# Mutating a minibinder against ribosomal protein bS16

Target, bacterial small ribosomal subunit protein bS16: MAVKIRLTRMGAKKMPFYRIVVADSRSPRDGKVIETIGYYNPVTEPAQIKVEAEKAKEWLEKGAQPTETVRSLLIKSGVLEKPSKPAPAKTKAVKKSKGE

Starting design, an 84-residue minibinder: SLEEILREARRLKQLVINILMEYDDRFDRIEAKGARGRRGVQRIEEMFAQILVDLEDPDVDLDDIRRRIARARRMFEELEAASQ

The predicted pose of the binder on its target:
């Protein structure tokens, strides 16, 4: 079962407030969440990024896959380190664009 | 200049926030039509959210940001038209 860490809208609409949530990748259509681990409020200046770091680290250790945007937020919040160099096992990101 | 770059980044951030507020009811209508609409809205909102995150970086390429905003708006217009 693949688990993702992604953004979802907060319940009250109109404002672009986001929760950072852990959810099963196969059920994003249901909107079901396993756990809320933070929020991202871009409306304020500066933007507010709150991450429950211990929970986030636990889920990452279990193999939860953050979306690109969540990864950026985790780096900004200090939960993940900025990539300083390519990892030895890193493969090229251009997986689909090359294949054909 | 640096002051011009910071001012423009601030303007673009506010623009994206206003776009997301404007789109909110239209997102709901598209999502109500089914899973294809929900996936499309999710993709477009993710694009705008990534732009907002990138605008917090002082080294952001503002020309790239402008192009990404325009692309996301075009994608939304296409999604909305297709969901009618």
């Amino acid at each position: 079962m693949a688990v993702k860490i992604r953004l979802t809208r907060m319940g009250a609409k109109k404002m672009p407030f986001y929760r950072i949530v852990v959810a099963d990748s196969r059920s994003p259509r249901d909107g079901k969440v396993i756990e809320t681990i933070g929020y991202y409020n871009p409306v304020t200046e500066p933007a507010q990024i709150k991450v429950e770091a211990e929970k986030a680290k636990e889920w990452l250790e279990k193999g939860a896959q953050p979306t690109e945007t969540v990864r950026s937020l985790l780096i900004k919040s200090g939960v993940l380190e900025k990539p300083s160099k390519p990892a030895p096992a890193k493969t090229k990101a251009v997986k689909k664009s090359k294949g054909e | 200049s640096l002051e011009e770059i910071l001012r423009e980044a601030r303007r673009l951030k506010q623009l994206v926030i206003n776009i997301l507020m404007e789109y909110d009811d239209r997102f709901d209508r598209i999502e109500a039509k089914g899973a294809r609409g929900r996936r499309g809205v999710q993709r477009i909102e993710e694009m705008f959210a990534q732009i907002l995150v990138d605008l917090e970086d002082p080294d952001v390429d503002l020309d790239d940001i402008r192009r990404r905003i325009a692309r996301a708006r075009r994608m939304f217009e296409e999604l909305e038209a297709a969901s009618q």

The binder's first helix lies along the target's Lys13–Pro16 loop and reaches the loop around Pro42. Its second helix crosses strand residues Arg9, Tyr18 and Tyr40 and meets the target helix carrying Thr69, Ser72, Leu73 and Lys76. All structures and binding outcomes here are computer predictions, not measurements.

## 1. D24E

Binder Asp24 rests against target Lys13 and Lys14, hydrogen bonding to the Lys14 backbone. Lengthening it leaves predicted binding essentially unchanged. Glu24 gains a salt bridge to target Arg9 but loses the hydrogen bond, probably an even trade.

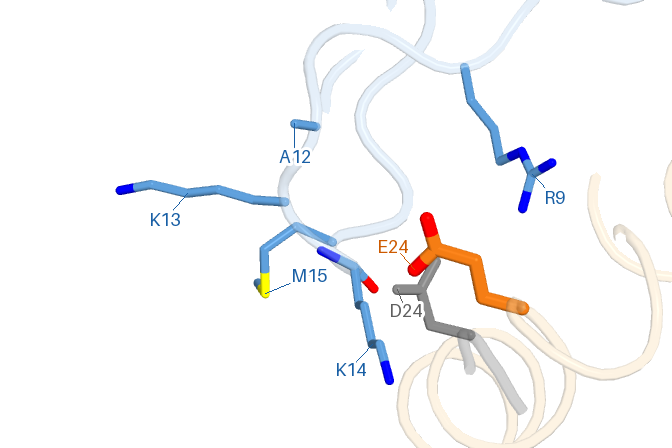
D24E near target Arg9, Lys13 and Lys14, with the old side chain gray, the new one orange and target residues blue. Here and below, any dashes link polar atoms that lie close in one sampled model; the text follows the consensus of the predictions, so the two can differ.

## 2. L52I and E56N

Binder Leu52 packs against target Pro42, while Glu56 touches target Ala47, close to the like-charged target Glu45. The variant comes out far behind in the prediction. Ile52 keeps Pro42 and Asn56 only grazes Ala47, while hydrogen bonds to target Tyr18 and Tyr40 disappear. The helix may have shifted, though either mutation could be responsible.

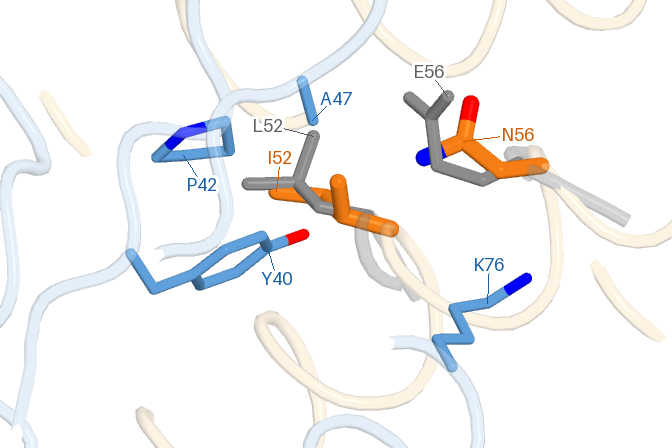
L52I and E56N near target Tyr40, Pro42 and Ala47.

## 3. I17V

Binder Ile17 contacts target Pro16 and Val43. Shortening it is predicted to impair binding. Valine reaches only Pro16, suggesting that the extra carbon is needed to span this hydrophobic patch.

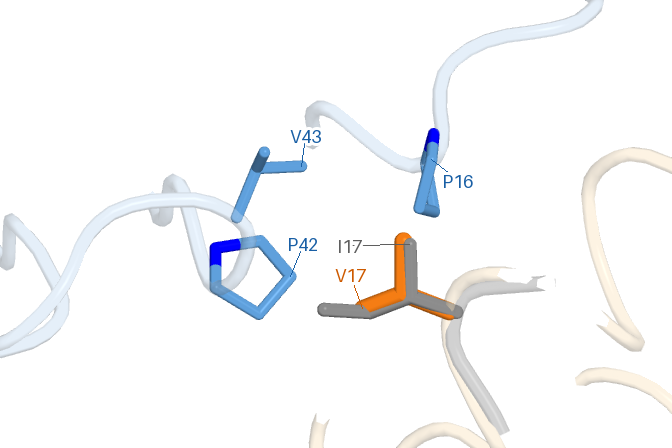
I17V beside target Pro16 and Val43.

## 4. L52V and D57N

Binder Leu52 sits on target Pro42, and loop residue Asp57 just brushes target Lys76. The predicted effect is strongly negative. Both contacts persist, yet the hydrogen bonds to target Tyr18 and Tyr40 vanish again. A β-branched residue at 52 may seat the helix poorly, although the lost charge at 57 could also matter.

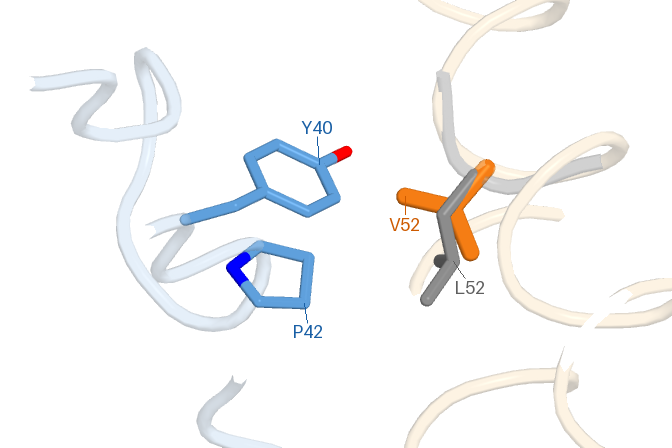
L52V beside target Tyr40 and Pro42.

## 5. V53I

Binder Val53 nestles among target Tyr40, Ser72, Leu73 and Lys76, its backbone hydrogen bonded to Tyr40. Isoleucine is predicted to improve binding, and this becomes the best design so far. It keeps those contacts and adds target Thr69. Fuller packing apparently outweighs losses elsewhere, including binder Gln50's hydrogen bond to Thr69.

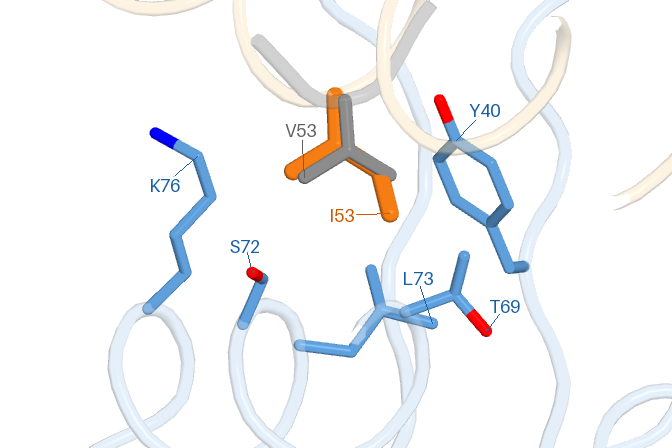
V53I among target Tyr40, Thr69, Ser72, Leu73 and Lys76.

## 6. D25A and R38W

Binder Asp25 forms a salt bridge with target Lys14, and Arg38 hardly reaches target Arg29. The prediction shows little change, so the Ile53 design stays. Trp38 lies against target Pro28 and Arg29, but the Lys14 bridge goes, as does one from binder Glu45 to target Arg9. Gains and losses may cancel.

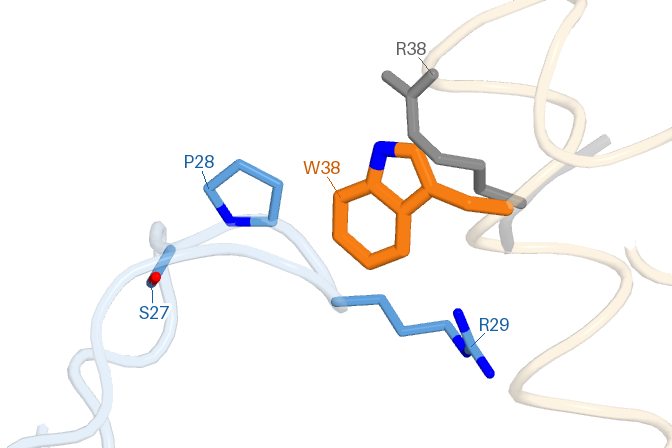
R38W beside target Pro28 and Arg29.

## 7. K13L and D24E

Binder Lys13 hydrogen bonds to the backbone of target Pro42 and Thr44 and pairs with target Glu45. Asp24 now engages target Arg9 and Lys14. This combination falls behind in the prediction. Leu13 only skims Pro42, and Glu24 has faint contact with target Gly11 and Ala12. Losing polar anchors at both places plausibly explains it.

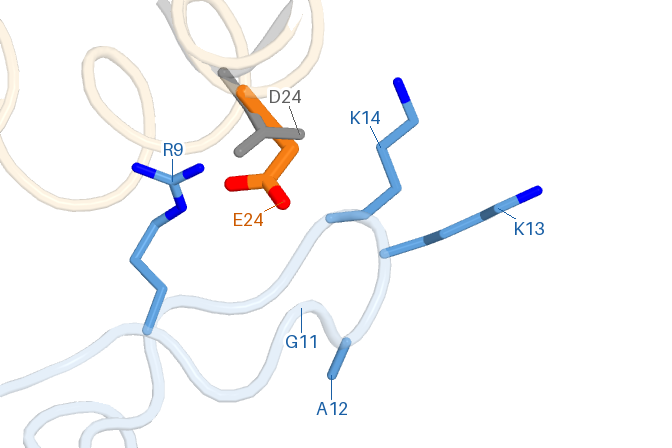
D24E near target Arg9, Gly11, Ala12 and Lys14.

## 8. K13L

Here binder Lys13, which grips target Pro42, Thr44 and Glu45, is replaced alone. The predicted effect is negative, so this mutation is costly even without D24E. Leucine makes only glancing contact with Pro42, and has no amino group to offer the backbone carbonyls or the glutamate.

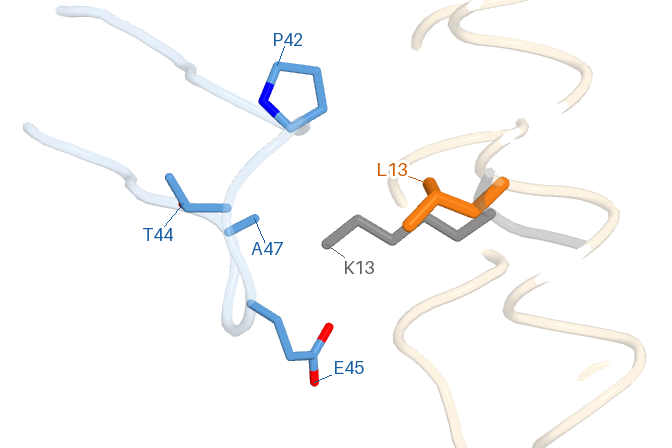
K13L near target Pro42, Thr44 and Glu45.

## 9. M21R

Binder Met21 lies across target Lys14 and Met15. Arginine is about neutral in the prediction and is not kept. It exchanges that packing for a hydrogen bond to the Lys14 backbone, which seems to serve about as well.

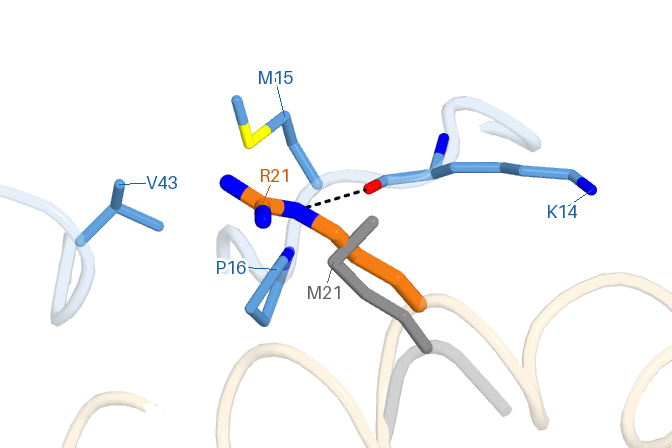
M21R beside target Lys14 and Met15.

## 10. E46L

Binder Glu46 leans on target Thr69. The leucine variant is predicted to impair binding. Leu46 scarcely meets the threonine, and a nonpolar side chain is probably a poor partner for a hydroxyl-bearing surface.

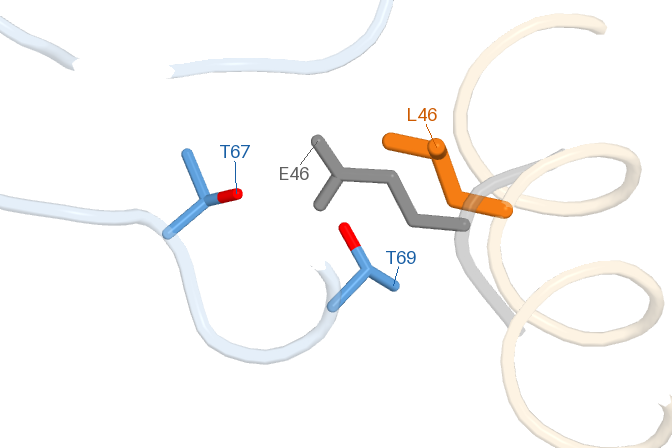
E46L near target Thr67 and Thr69.

## 11. L52D and E56I

Binder Leu52 covers target Pro42, and Glu56 sits by target Ala47 and Glu45. The predicted effect is negative and large. Asp52 still touches Pro42 and hydrogen bonds to target Tyr40, while Ile56 meets target Lys76. However, binder Lys13 loses both hydrogen bonds to the target backbone. A charge against the proline may disturb that loop, though neither mutation is tested alone.

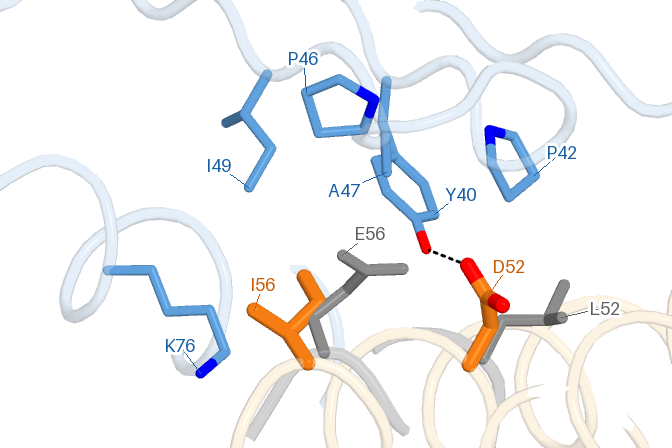
L52D and E56I near target Tyr40, Pro42 and Lys76.

## 12. I17V and E45W

In the best design so far, binder Ile17 touches target Pro16, and binder Glu45 forms a salt bridge with target Arg9. The pair lands far behind in the prediction. Val17 keeps Pro16, and Trp45 spreads over target Leu7, Thr8, Arg9 and Tyr18, but binder Ile53 loses target Ser72. I17V was unfavorable before, and the bulky ring may add to the cost by displacing the helix.

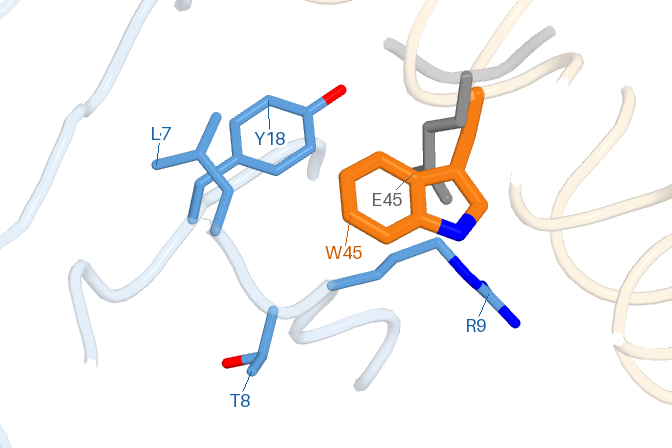
E45W against target Leu7, Thr8, Arg9 and Tyr18.

## 13. L20F

Binder Leu20 packs against target Pro16. With phenylalanine, the predicted effect is negative. The ring stays on Pro16 and binder Leu52 joins it, while binder Glu45 loses its packing with target Arg9. Crowding is possible, but the contacts give no clear explanation.

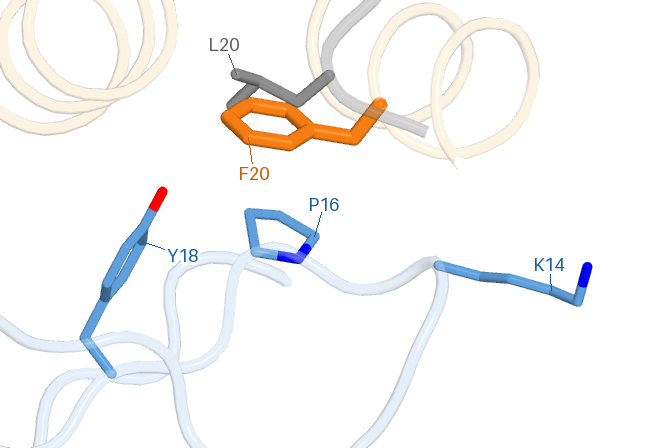
L20F near target Lys14, Pro16 and Tyr18.

## 14. E31P and E46K

Binder Glu31 pairs with target Arg29, and Glu46 contacts target Thr69. Together these mutations are predicted to impair binding. Pro31 has no lasting target contact, Lys46 only grazes Thr69, and binder Asp25 loses its bridge to target Lys14. Removing two acids may be costly against this basic target, and proline could also distort the first helix.

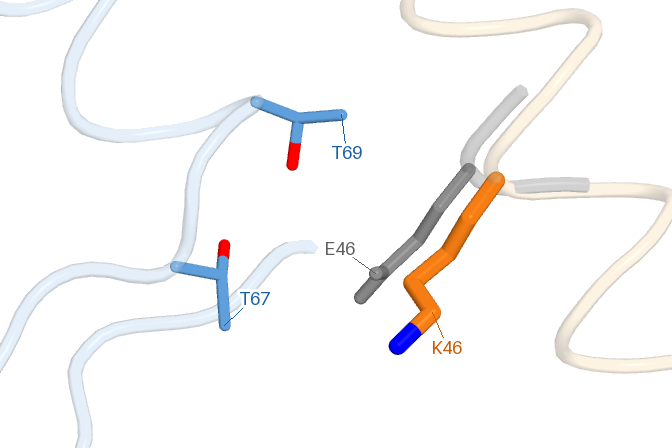
E46K near target Thr67 and Thr69.

## 15. E56M

Binder Glu56 touches target Ala47 and sits near target Glu45. Methionine makes no real difference to predicted binding and is not carried forward. It removes the like-charge pairing and packs against target Ala47, Ile49 and Lys76, so neither that repulsion nor the extra packing seems decisive.

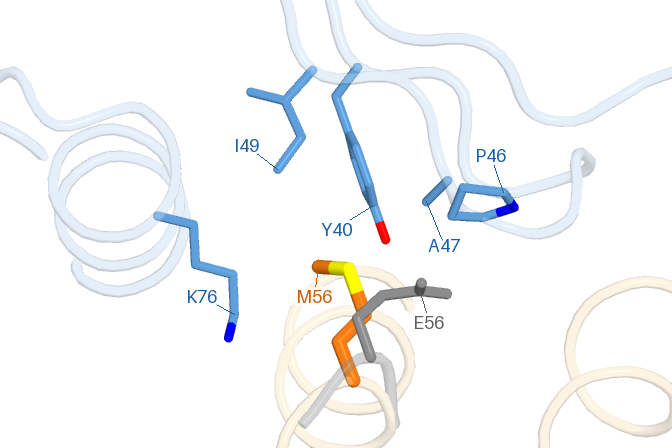
E56M among target Ala47, Ile49 and Lys76.

## 16. Q42N and E45V

Binder Gln42 brushes target Arg6, and binder Glu45 holds its salt bridge to target Arg9. This variant comes out ahead in the prediction and becomes the best design so far. Asn42 makes only faint contacts, while Val45 packs against target Arg9 and Tyr18. Binder Asp24 gains a backbone hydrogen bond to Arg9, and Glu46 bonds to the target's Leu7 backbone, although salt bridges to target Lys14 and Arg29 go. A compact valine may let the helix settle closer, but its contribution cannot be separated from Asn42's.

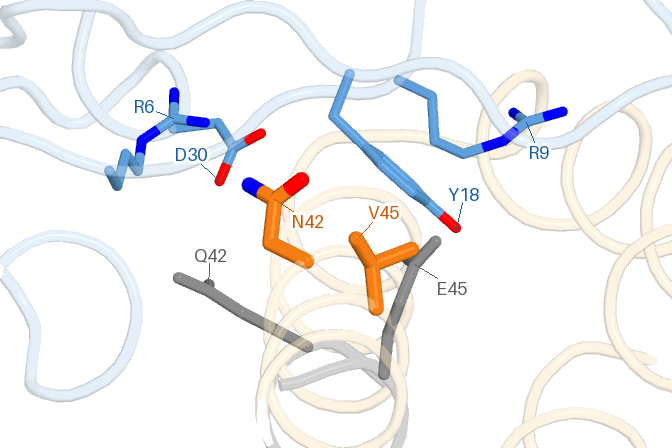
Q42N and E45V near target Arg6, Arg9, Tyr18 and Asp30.

## 17. A35P and R39K

Binder Ala35 lightly touches target Pro28 and Asp30, and Arg39 rests on Asp30. Predicted binding stays level, and the mutations are not kept. Pro35 skims Pro28 and Lys39 makes no steady contact, suggesting that this edge contributes little.

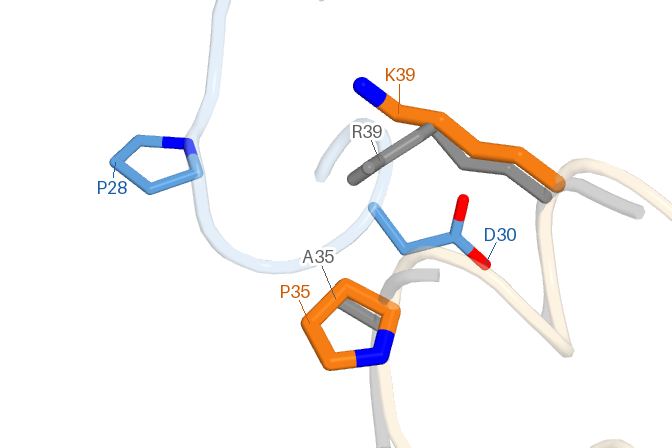
A35P and R39K near target Pro28 and Asp30.

## The overall best design

The best design carries Q42N, E45V and V53I. It comes out far ahead of the start in the prediction, with a confidently modelled interface.

Final sequence: SLEEILREARRLKQLVINILMEYDDRFDRIEAKGARGRRGVNRIVEMFAQILIDLEDPDVDLDDIRRRIARARRMFEELEAASQ

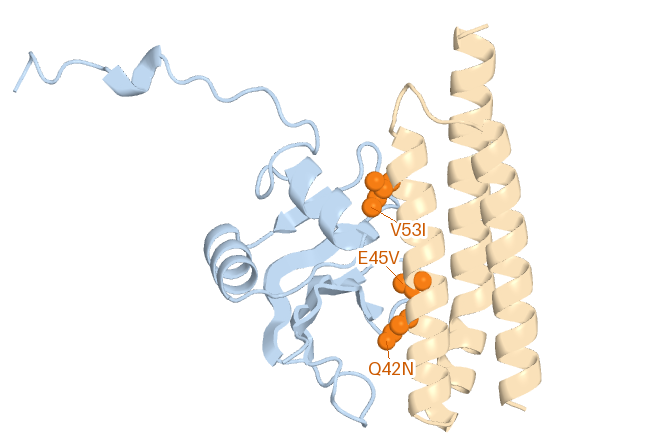
The whole final complex, with the target pale blue, the binder pale orange and side chains that differ from the start as orange spheres.

## What bS16 wants from a binder

The predictions favor closely fitted aliphatic side chains. Isoleucine at binder position 53 fills the space among target Tyr40, Ser72, Leu73 and Lys76, while Ile17 and Leu20 cover target Pro16. Leu52 on target Pro42 looks worth keeping, since every variant replacing it falls far behind, though always alongside a second mutation. Valine at 45, together with Asn42, is favored at the target's Arg9–Tyr18 surface.

Around that packing, the predictions favor specific polar partners. Binder Lys13 anchors the target's Pro42–Glu45 loop, and Glu46 hydrogen bonds to target Leu7, Thr67 and Thr69. In the final model, binder Asp24, Asp28 and Glu31 all form salt bridges with target Arg9.

Binder positions 21 and 56 tolerate the single substitutions tried, and the edge facing target Pro28–Asp30 seems forgiving. The predictions argue against leucine at 13 or 46, valine at 17, phenylalanine at 20 and, less certainly, tryptophan at 45.